# Reshaping a nanobody against a bacterial peroxiredoxin

The site on this bacterial thioredoxin-dependent peroxiredoxin poses a problem of mixed chemistry. Aromatic rings and other nonpolar groups lie close to polar side chains and several lysines, and a binder has to accommodate them all on one face. The binder here is a 112-residue nanobody (VHH).

Target sequence: MKKIYLLFITLFTVLFQSNAQDVAQTANDINPLLIGQNIPEVLLKTADNKEVSLIDMVKKQPTVIVFYRGGWCPYCNKQLSGLGKISADLVEMGYQILAISPDKPENLQVTFEKHKMTYTLLSDSKMDAARKFGIAFQVDDATLEKYKSYNIDLVDASGNSHNQLPVPSVFFVDKTGEIKFEYVNPDYSVRISDSLLMSAAKSLLEEN

Starting nanobody: EVQLVESGGGLVQAGGSLRLSCVASGIDKKMNNMAWYRQPPGNERDWVATIMGDMKDYADSVKGRFTVSRDNAKNTLYLQMNSLEPEDTATYYCWDDSAKIWGQGTLVTVSS

A model of the two together, with the target as the first chain:
Amino acid sequence: MKKIYLLFITLFTVLFQSNAQDVAQTANDINPLLIGQNIPEVLLKTADNKEVSLIDMVKKQPTVIVFYRGGWCPYCNKQLSGLGKISADLVEMGYQILAISPDKPENLQVTFEKHKMTYTLLSDSKMDAARKFGIAFQVDDATLEKYKSYNIDLVDASGNSHNQLPVPSVFFVDKTGEIKFEYVNPDYSVRISDSLLMSAAKSLLEEN
Amino acid sequence: EVQLVESGGGLVQAGGSLRLSCVASGIDKKMNNMAWYRQPPGNERDWVATIMGDMKDYADSVKGRFTVSRDNAKNTLYLQMNSLEPEDTATYYCWDDSAKIWGQGTLVTVSS
């Protein structure tokens, strides 16, 4: 009787620990992947609704992954505009740029038309990539009500009912899938500067 | 159906000021997430300013010189442009994020 009870308590404790990290309660509670870790396998959608593998894309060349909140977000549109101005330089250096958001595929076409960029937009509409990178958080009810007053509907933006967002992040990933640099800021109004991003890009190429 | 009409463009000397207006018509909803973009001659469209509720943000090249504002009673978005430079020469467009539409644009030419 007592021995079986101890075994059940131990097993129960292990099961609780496995559920703690999928989606953070707030942006400040995230647990991102770290430098030296490999990116996860995840499937994403293109703007024309075609499925692609993040790992397969990364294996082709050194990759700059940019997680943003969506085309509805003013801070993201500022960032995407700045990224559009430096993207040709990054491509000439040998990088590809993948910008990932929870926007549904058809909303990526709108974002493309606004910015006329040469980098790739990908849909993580189900938040699979953001959760596996450890940057997903649940948007609280007060914030959702505030967004409604701005005509922002996260369910409509993603085409899913989760009401989750990624913390805006940048990851530099090599062709083996290893993270070489990251910038992760829970304050969604602050983004990596173009100069810091370019400096990281240059330094990583010089390291081998 | 929402339509956006910009006005207030024209020729101005460097250092001058202009105020652009974007009047929305056919509105059945609040226009709380709006932006200004500009397209310099022979170049791609660039983001200039955004207003979302009380939040305002600007491209670095215009910060401190341009001010975005909104008059909800008139369904009008404004862009006050001060200390204009020749590099500000462009066609200016307003954008309504909720309706996903552009205005037709208004040309601003800044002479040296």
């Amino acid at each position: 009787m007592k021995k079986i009870y101890l075994l059940f308590i131990t097993l129960f404790t292990v099961l609780f620990q496995s559920n703690a990290q999928d989606v953070a309660q707030t942006a400040n509670d995230i647990n991102p992947l770290l430098i030296g870790q490999n990116i996860p396998e995840v499937l994403l959608k293109t703007a024309d609704n075609k499925e692609v593998s993040l790992i397969d894309m990364v294996k082709k060349q050194p990759t700059v992954i940019v997680f943003y909140r969506g085309g509805w977000c003013p801070y993201c549109n500022k960032q995407l505009s700045g990224l559009g101005k430096i993207s040709a330089d990054l491509v000439e250096m040998g990088y590809q740029i993948l910008a990932i958001s929870p926007d549904k595929p058809e909303n990526l076409q709108v974002t493309f038309e606004k910015h006329k960029m040469t980098y790739t937009l990908l849909s993580d509409s189900k938040m699979d990539a953001a959760r596996k990178f450890g940057i997903a958080f649940q948007v609280d009810d007060a914030t959702l009500e505030k967004y409604k007053s701005y005509n922002i509907d996260l369910v409509d933006a993603s085409g899913n009912s989760h009401n989750q967002l990624p913390v805006p992040s940048v990851f530099f990933v090599d062709k083996t899938g290893e993270i070489k640099f990251e910038y992760v800021n829970p304050d969604y109004s602050v983004r990596i500067s173009d100069s810091l991003l370019m400096s990281a890009a240059k330094s990583l190429l010089e390291e081998n | 159906e929402v339509q956006l009409v910009e006005s207030g463009g024209g020729l101005v000397q460097a250092g001058g000021s202009l105020r652009l207006s974007c009047v929305a018509s056919g509105i059945d909803k609040k226009m709380n997430n709006m932006a200004w973009y500009r397209q310099p001659p022979g170049n791609e469209r660039d983001w200039v300013a955004t207003i979302m509720g009380d939040m305002k943000d600007y491209a670095d090249s215009v910060k401190g010189r341009f001010t975005v504002s909104r008059d909800n009673a008139k369904n009008t978005l404004y862009l006050q442009m001060n200390s204009l430079e020749p590099e500000d020469t462009a066609t200016y467009y307003c954008w309504d994020d909720s309706a996903k539409i552009w205005g037709q644009g208004t040309l601003v030419t800044v002479s040296s």

All structures are computed, and every verdict on binding comes from a prediction of interface quality, with nothing measured. Residues are numbered sequentially along each chain, without an antibody numbering scheme. Each step alters the nanobody and is compared with the working design, the best one so far.

## Step 1: G53L

G53, in the binder's CDR2, only grazes target Y150. With leucine there, the nanobody is predicted to bind more weakly. L53 does rest against Y150, and binder S98 gains a hydrogen bond to target N151, so the contacts do not explain the loss. The loop may need glycine's small size or backbone freedom.

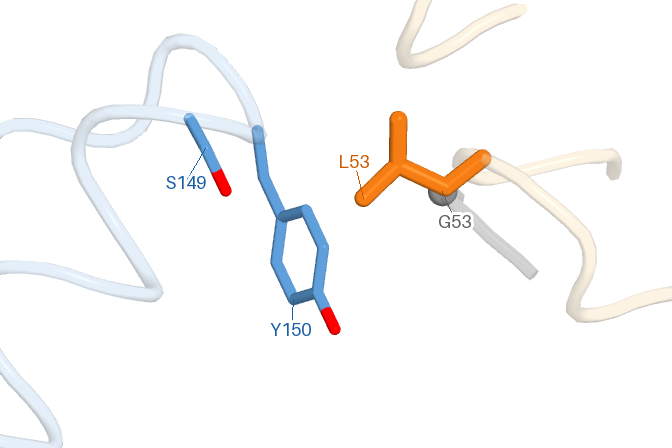
G53L beside target S149 and Y150, with the old side chain in gray, the new one in orange and target residues in blue. Only one of the repeated predictions is pictured each time, with dashes for its possible hydrogen bonds; only those that persist from model to model count as bonds in the text.

## Step 2: D97S

In CDR3, D97 forms a salt bridge with target K114. Replacing it with serine is predicted to be harmful. S97 just brushes target G71 and W72. Binder R45 reaches target H115, but binder W95 and W102 both lose their packing against K114. Serine probably offers too little in exchange for the loosened hold on this lysine.

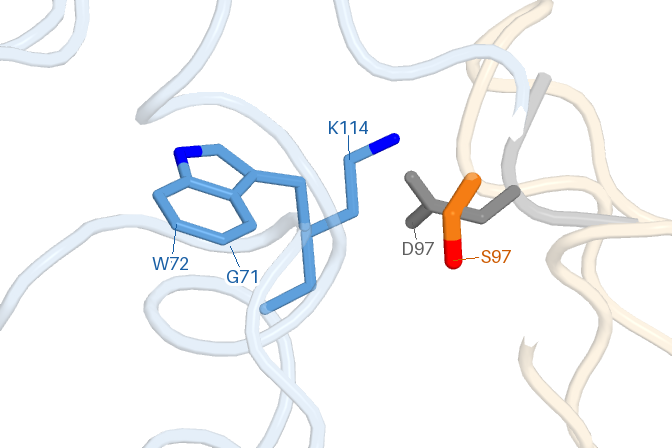
D97S with target G71, W72 and K114.

## Step 3: N33Y

N33, in CDR1, hydrogen-bonds to the backbone of target W72. The tyrosine variant is predicted to bind more tightly, and it becomes the working design.

Y33 retains the backbone bond and lays its ring against target W72, P74 and I152. Elsewhere, binder D46 gains a hydrogen bond to target S81 and a salt bridge with K85, and binder S98 meets target N151. Binder T50 leaves target P74, and the bridge from D97 to K114 drops out. The likely benefit is that tyrosine covers a nonpolar patch without giving up the polar anchor.

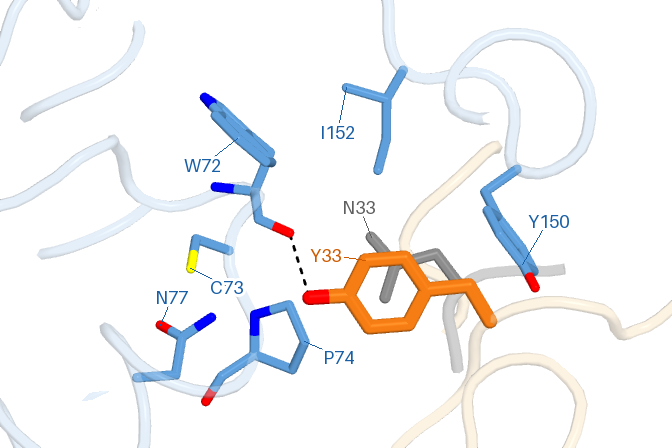
N33Y among target W72, C73, P74, N77, Y150 and I152.

## Step 4: D57N

D57, in CDR2, lies against target K78 and pairs with its charge. Asparagine, similar in shape but neutral, is predicted to bind much more weakly.

N57 makes only glancing contact with target P74, Y75 and K78. Binder D60 takes over the bridge to K78, and the T50 and D97 contacts return, but binder D46 loses S81 and K85, and binder E44 leaves target K116. Asparagine seems to surrender the charge pair without supplying useful packing in its place.

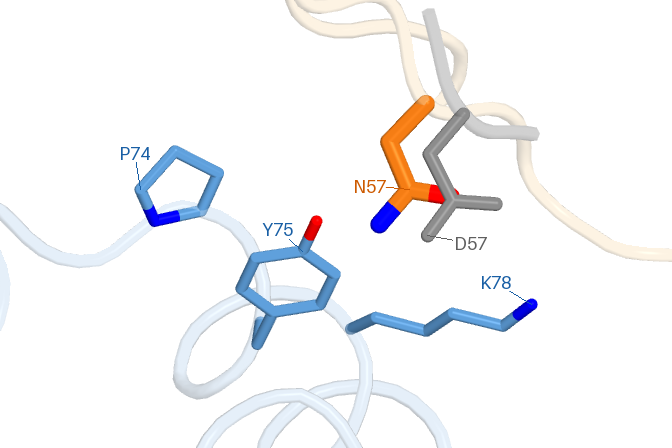
D57N near target P74, Y75 and K78.

## Step 5: G53I

Isoleucine replaces the CDR2 glycine at the edge of target Y150. The substitution is predicted to be harmful. I53 contacts target S149 and Y150, binder D54 hydrogen-bonds to Y150, and the D97 bridge returns. However, binder N32 stops packing against Y150, D46 loses its bond to target S81, and D57 no longer lies along target K78. A branched side chain here may push its neighbors out of place.

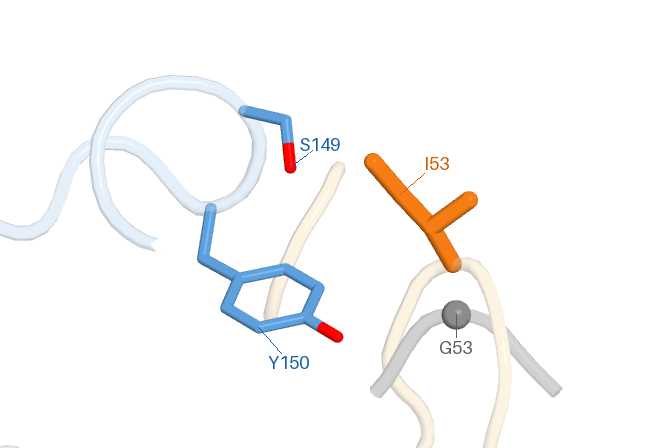
G53I next to target S149 and Y150.

## Step 6: W95E

W95, in CDR3, sits against target V110 and K114. With glutamate in its place, the design is predicted to bind far more weakly. The model cannot place this variant on the target with confidence, so its contacts are unknown. An acid might seem a natural partner for K114, but much of a lysine side chain is hydrocarbon, and that chain and V110 probably need a broad nonpolar cover.

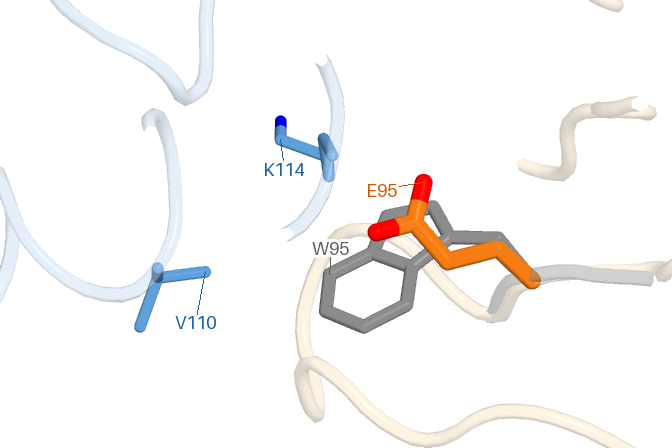
W95E with target V110 and K114, the variant overlaid on the earlier design's pose.

## Step 7: W95N

The same tryptophan, spanning target V110 and K114, now becomes asparagine. This is predicted to be harmful. N95 scarcely reaches K114 and leaves V110 behind. Binder R45 finds the backbone of target E113, while N32 loses its packing on target Y150 and D46 loses both partners. Since a neutral replacement also costs something, the missing ring is the likely common cause at position 95.

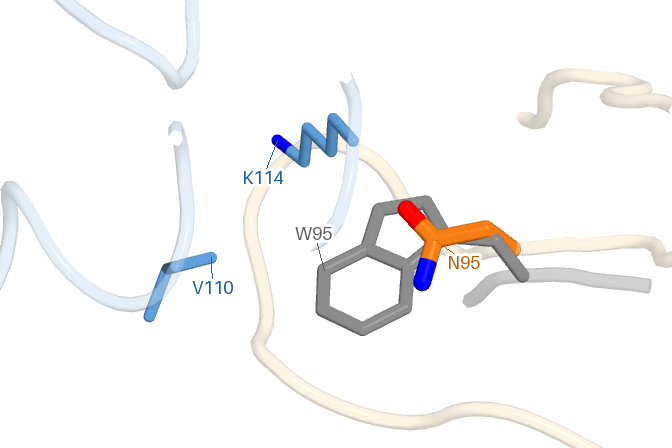
W95N with target V110 and K114.

## Step 8: S98R

S98, in CDR3, rests against target N151. The arginine variant is predicted to bind much more weakly. R98 still touches N151 and the D97 bridge reappears, but binder D46 separates from target S81 and K85. The local contacts say little about so large a drop. A long cationic side chain may fit poorly here and shift the whole binder.

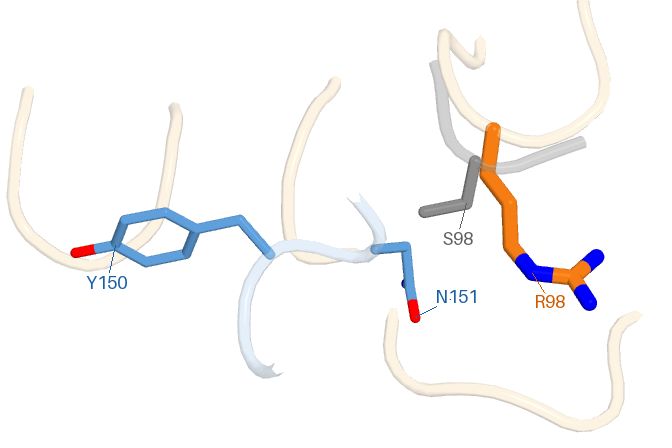
S98R beside target Y150 and N151.

## Step 9: Y33W

Binder Y33 bonds to the backbone of target W72 and nestles against W72, P74 and I152. Enlarging it to tryptophan is predicted to be very harmful.

W33 keeps the backbone bond and touches W72 and P74, but it trades I152 for target N77. Binder N32 switches its hydrogen bond from the backbone of target S149 to that of Y150. The D97 bridge returns, and D46 again loses its partners. The larger ring system apparently cannot sit where tyrosine does.

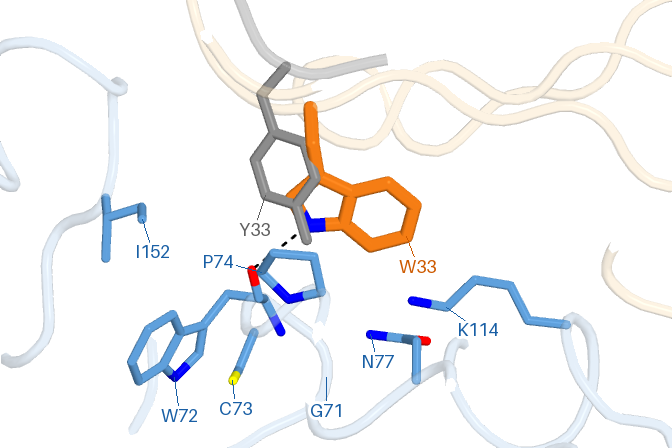
Y33W among target residues including W72, P74, N77 and I152.

## Step 10: D57L

Leucine replaces the CDR2 aspartate that forms a salt bridge with target K78. The resulting design is predicted to bind more tightly, and the substitution is carried forward.

L57 settles against target P74 and Y75. Its neighbor M55 gains packing on Y75, and binder R45 hydrogen-bonds to the backbone of target E113. Both leucine and asparagine remove the charge, so the bridge itself appears dispensable. The difference is probably that leucine gives the proline and tyrosine rings a nonpolar partner, which asparagine does not.

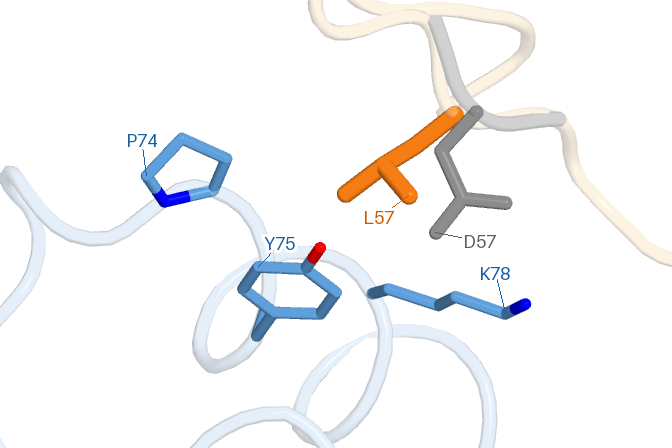
D57L near target P74, Y75 and K78.

## Step 11: G53L

With Y33 and L57 now in place, leucine is tried again at G53, which still only skims target Y150. The variant is predicted to bind more weakly. As before, L53 meets Y150 and binder S98 bonds to target N151, but this time binder Y33 loses contact with target I152. Bulk at 53 may disturb how CDR1 sits.

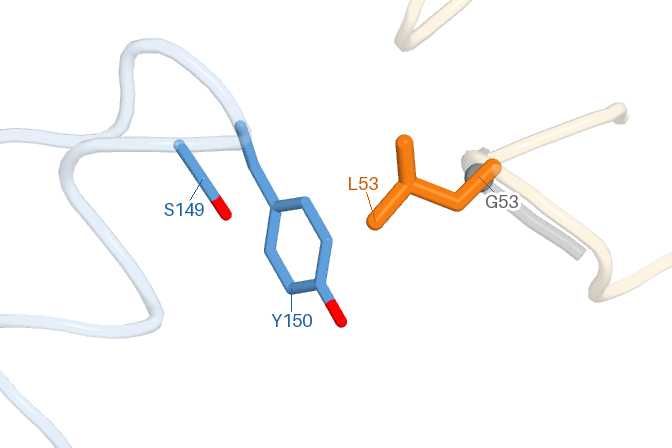
G53L with target S149 and Y150.

## Step 12: Y58D

Y58, in CDR2, has only marginal contact with target K78. Aspartate here is predicted to be harmless, with no clear benefit, so tyrosine stays. D58 hydrogen-bonds to K78 through its own backbone and forms no salt bridge, which suggests that the side chain contributes little.

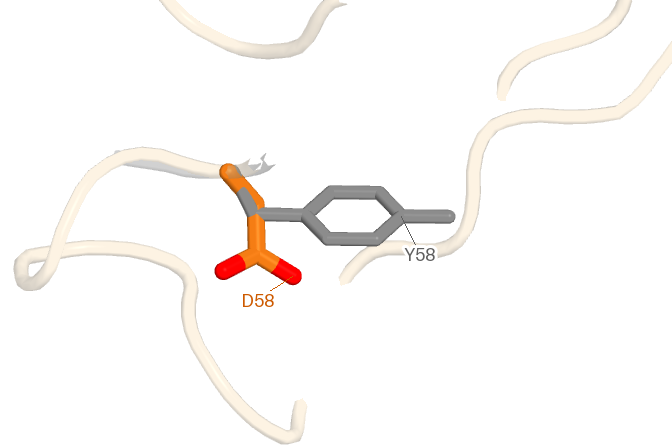
Y58D, with no target residue near enough to be drawn.

## Step 13: N32V/M55L/D97H

Three substitutions arrive together, one in each CDR. N32 hydrogen-bonds to the backbone of target S149 and leans on Y150, and M55 covers target P74 and Y75. D97, in the current model, is again paired with target K114. The triple variant is predicted to bind more tightly and becomes the working design.

V32 keeps the Y150 contact without the hydrogen bond, L55 covers the same rings as methionine, and H97 gives up the salt bridge to lie against target W72. Binder S98 also gains a hydrogen bond to target N151. Better nonpolar packing is a plausible reason, but no substitution can be credited individually. Unlike the earlier serine, histidine at least offers a new ring contact in exchange for the bridge.

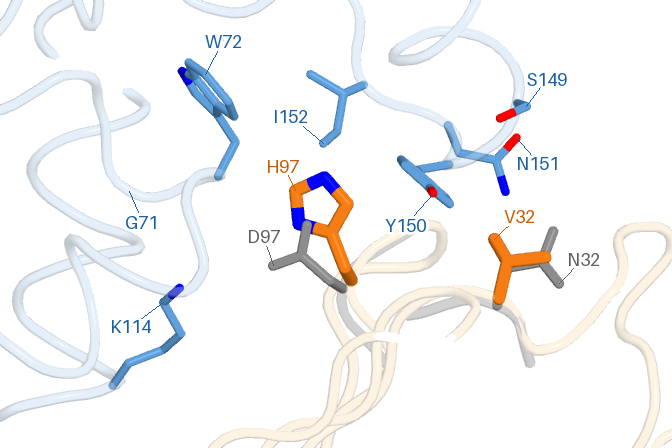
D97H and N32V with target residues including W72, K114, S149 and Y150.

## Step 14: Y58W

Tryptophan replaces the tyrosine at the fringe of target K78. Predicted binding is essentially unchanged, and the substitution is not kept. W58 hardly reaches K78 either, so the added ring area seems to find nothing to cover.

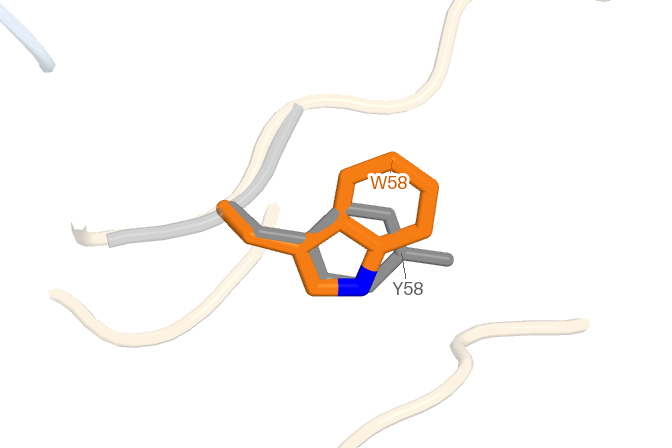
Y58W, with no target residue within drawing range.

## Step 15: Y58H

The same tyrosine, still just brushing target K78, becomes histidine. This is predicted to be harmless but no improvement, and the working design stands. H58 remains equally peripheral. Similar results for an acid and for large and small rings suggest that this side chain lies largely outside the interface.

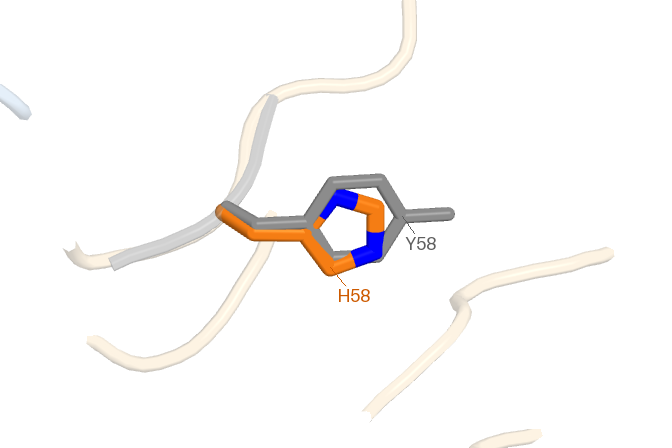
Y58H, with no target residue close enough to show.

## Step 16: S98I

Binder S98 now both touches and hydrogen-bonds to target N151. With isoleucine, the nanobody is predicted to bind more weakly. I98 keeps the contact but has no hydroxyl for the bond, and binder Y33 loses target I152. Taken with the arginine result, this suggests that the position suits a small polar residue.

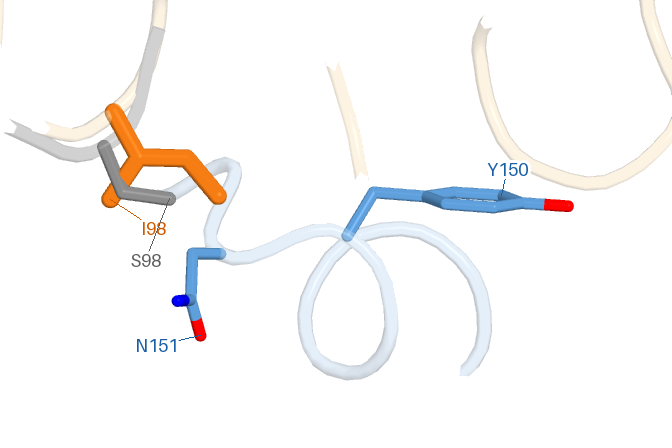
S98I beside target Y150 and N151.

## Step 17: G53Y

Tyrosine replaces G53, which remains just within reach of target Y150. The substitution is predicted to be harmful. Y53 lies against Y150 with no other change in contacts, leaving the loss unexplained. Every larger residue tried here gains this contact and fares worse, which hints that the loop's shape depends on glycine.

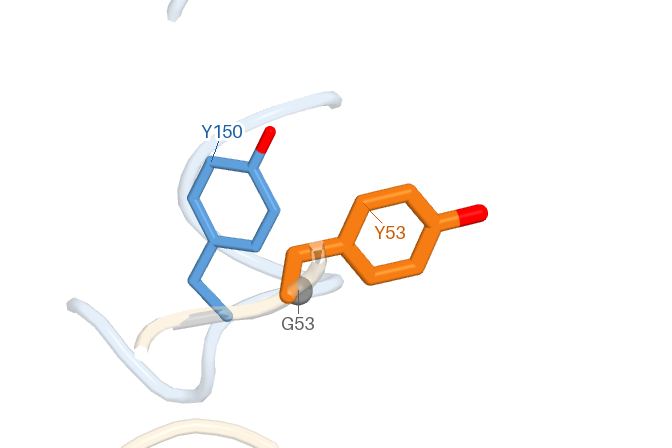
G53Y next to target Y150.

## The resulting design

The best design is the one from step 13, carrying N32V/N33Y/M55L/D57L/D97H. It is predicted to bind far more tightly than the starting nanobody, and its interface is modelled with confidence.

Final nanobody: EVQLVESGGGLVQAGGSLRLSCVASGIDKKMVYMAWYRQPPGNERDWVATIMGDLKLYADSVKGRFTVSRDNAKNTLYLQMNSLEPEDTATYYCWDHSAKIWGQGTLVTVSS

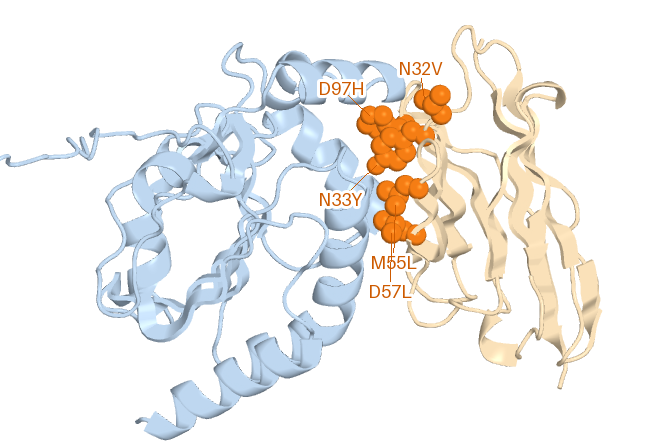
The whole final complex, with the target in pale blue, the binder in pale orange and side chains that differ from the start as orange spheres.

## What this target wants from a binder

The predictions favor well-fitted nonpolar cover for the target's rings. At binder position 33 they prefer tyrosine, which bonds to the W72 backbone while contacting W72, P74 and I152. At 57 they prefer leucine against P74 and Y75, even over a salt bridge to K78. At 95 they favor keeping tryptophan across V110 and K114. V32 on Y150, L55 on P74 and Y75, and H97 on W72 are supported only as a group.

Around this core, the predictions favor glycine at 53 and a small hydrogen-bonding residue at 98, facing target N151. The framework also takes part, although it was never varied. Binder Y37 and W102 flank target K114, W47 lies on K78 and S81, E44 meets K116, and D46 pairs with K85. Position 58 tolerates varied side chains without predicted gain.

The predictions argue against bulk at 53 or 98, tryptophan at 33, small polar or acidic replacements at 95, asparagine at 57 and serine at 97. An added contact is not enough by itself, and the changes they favor add packing while leaving the main anchors seated.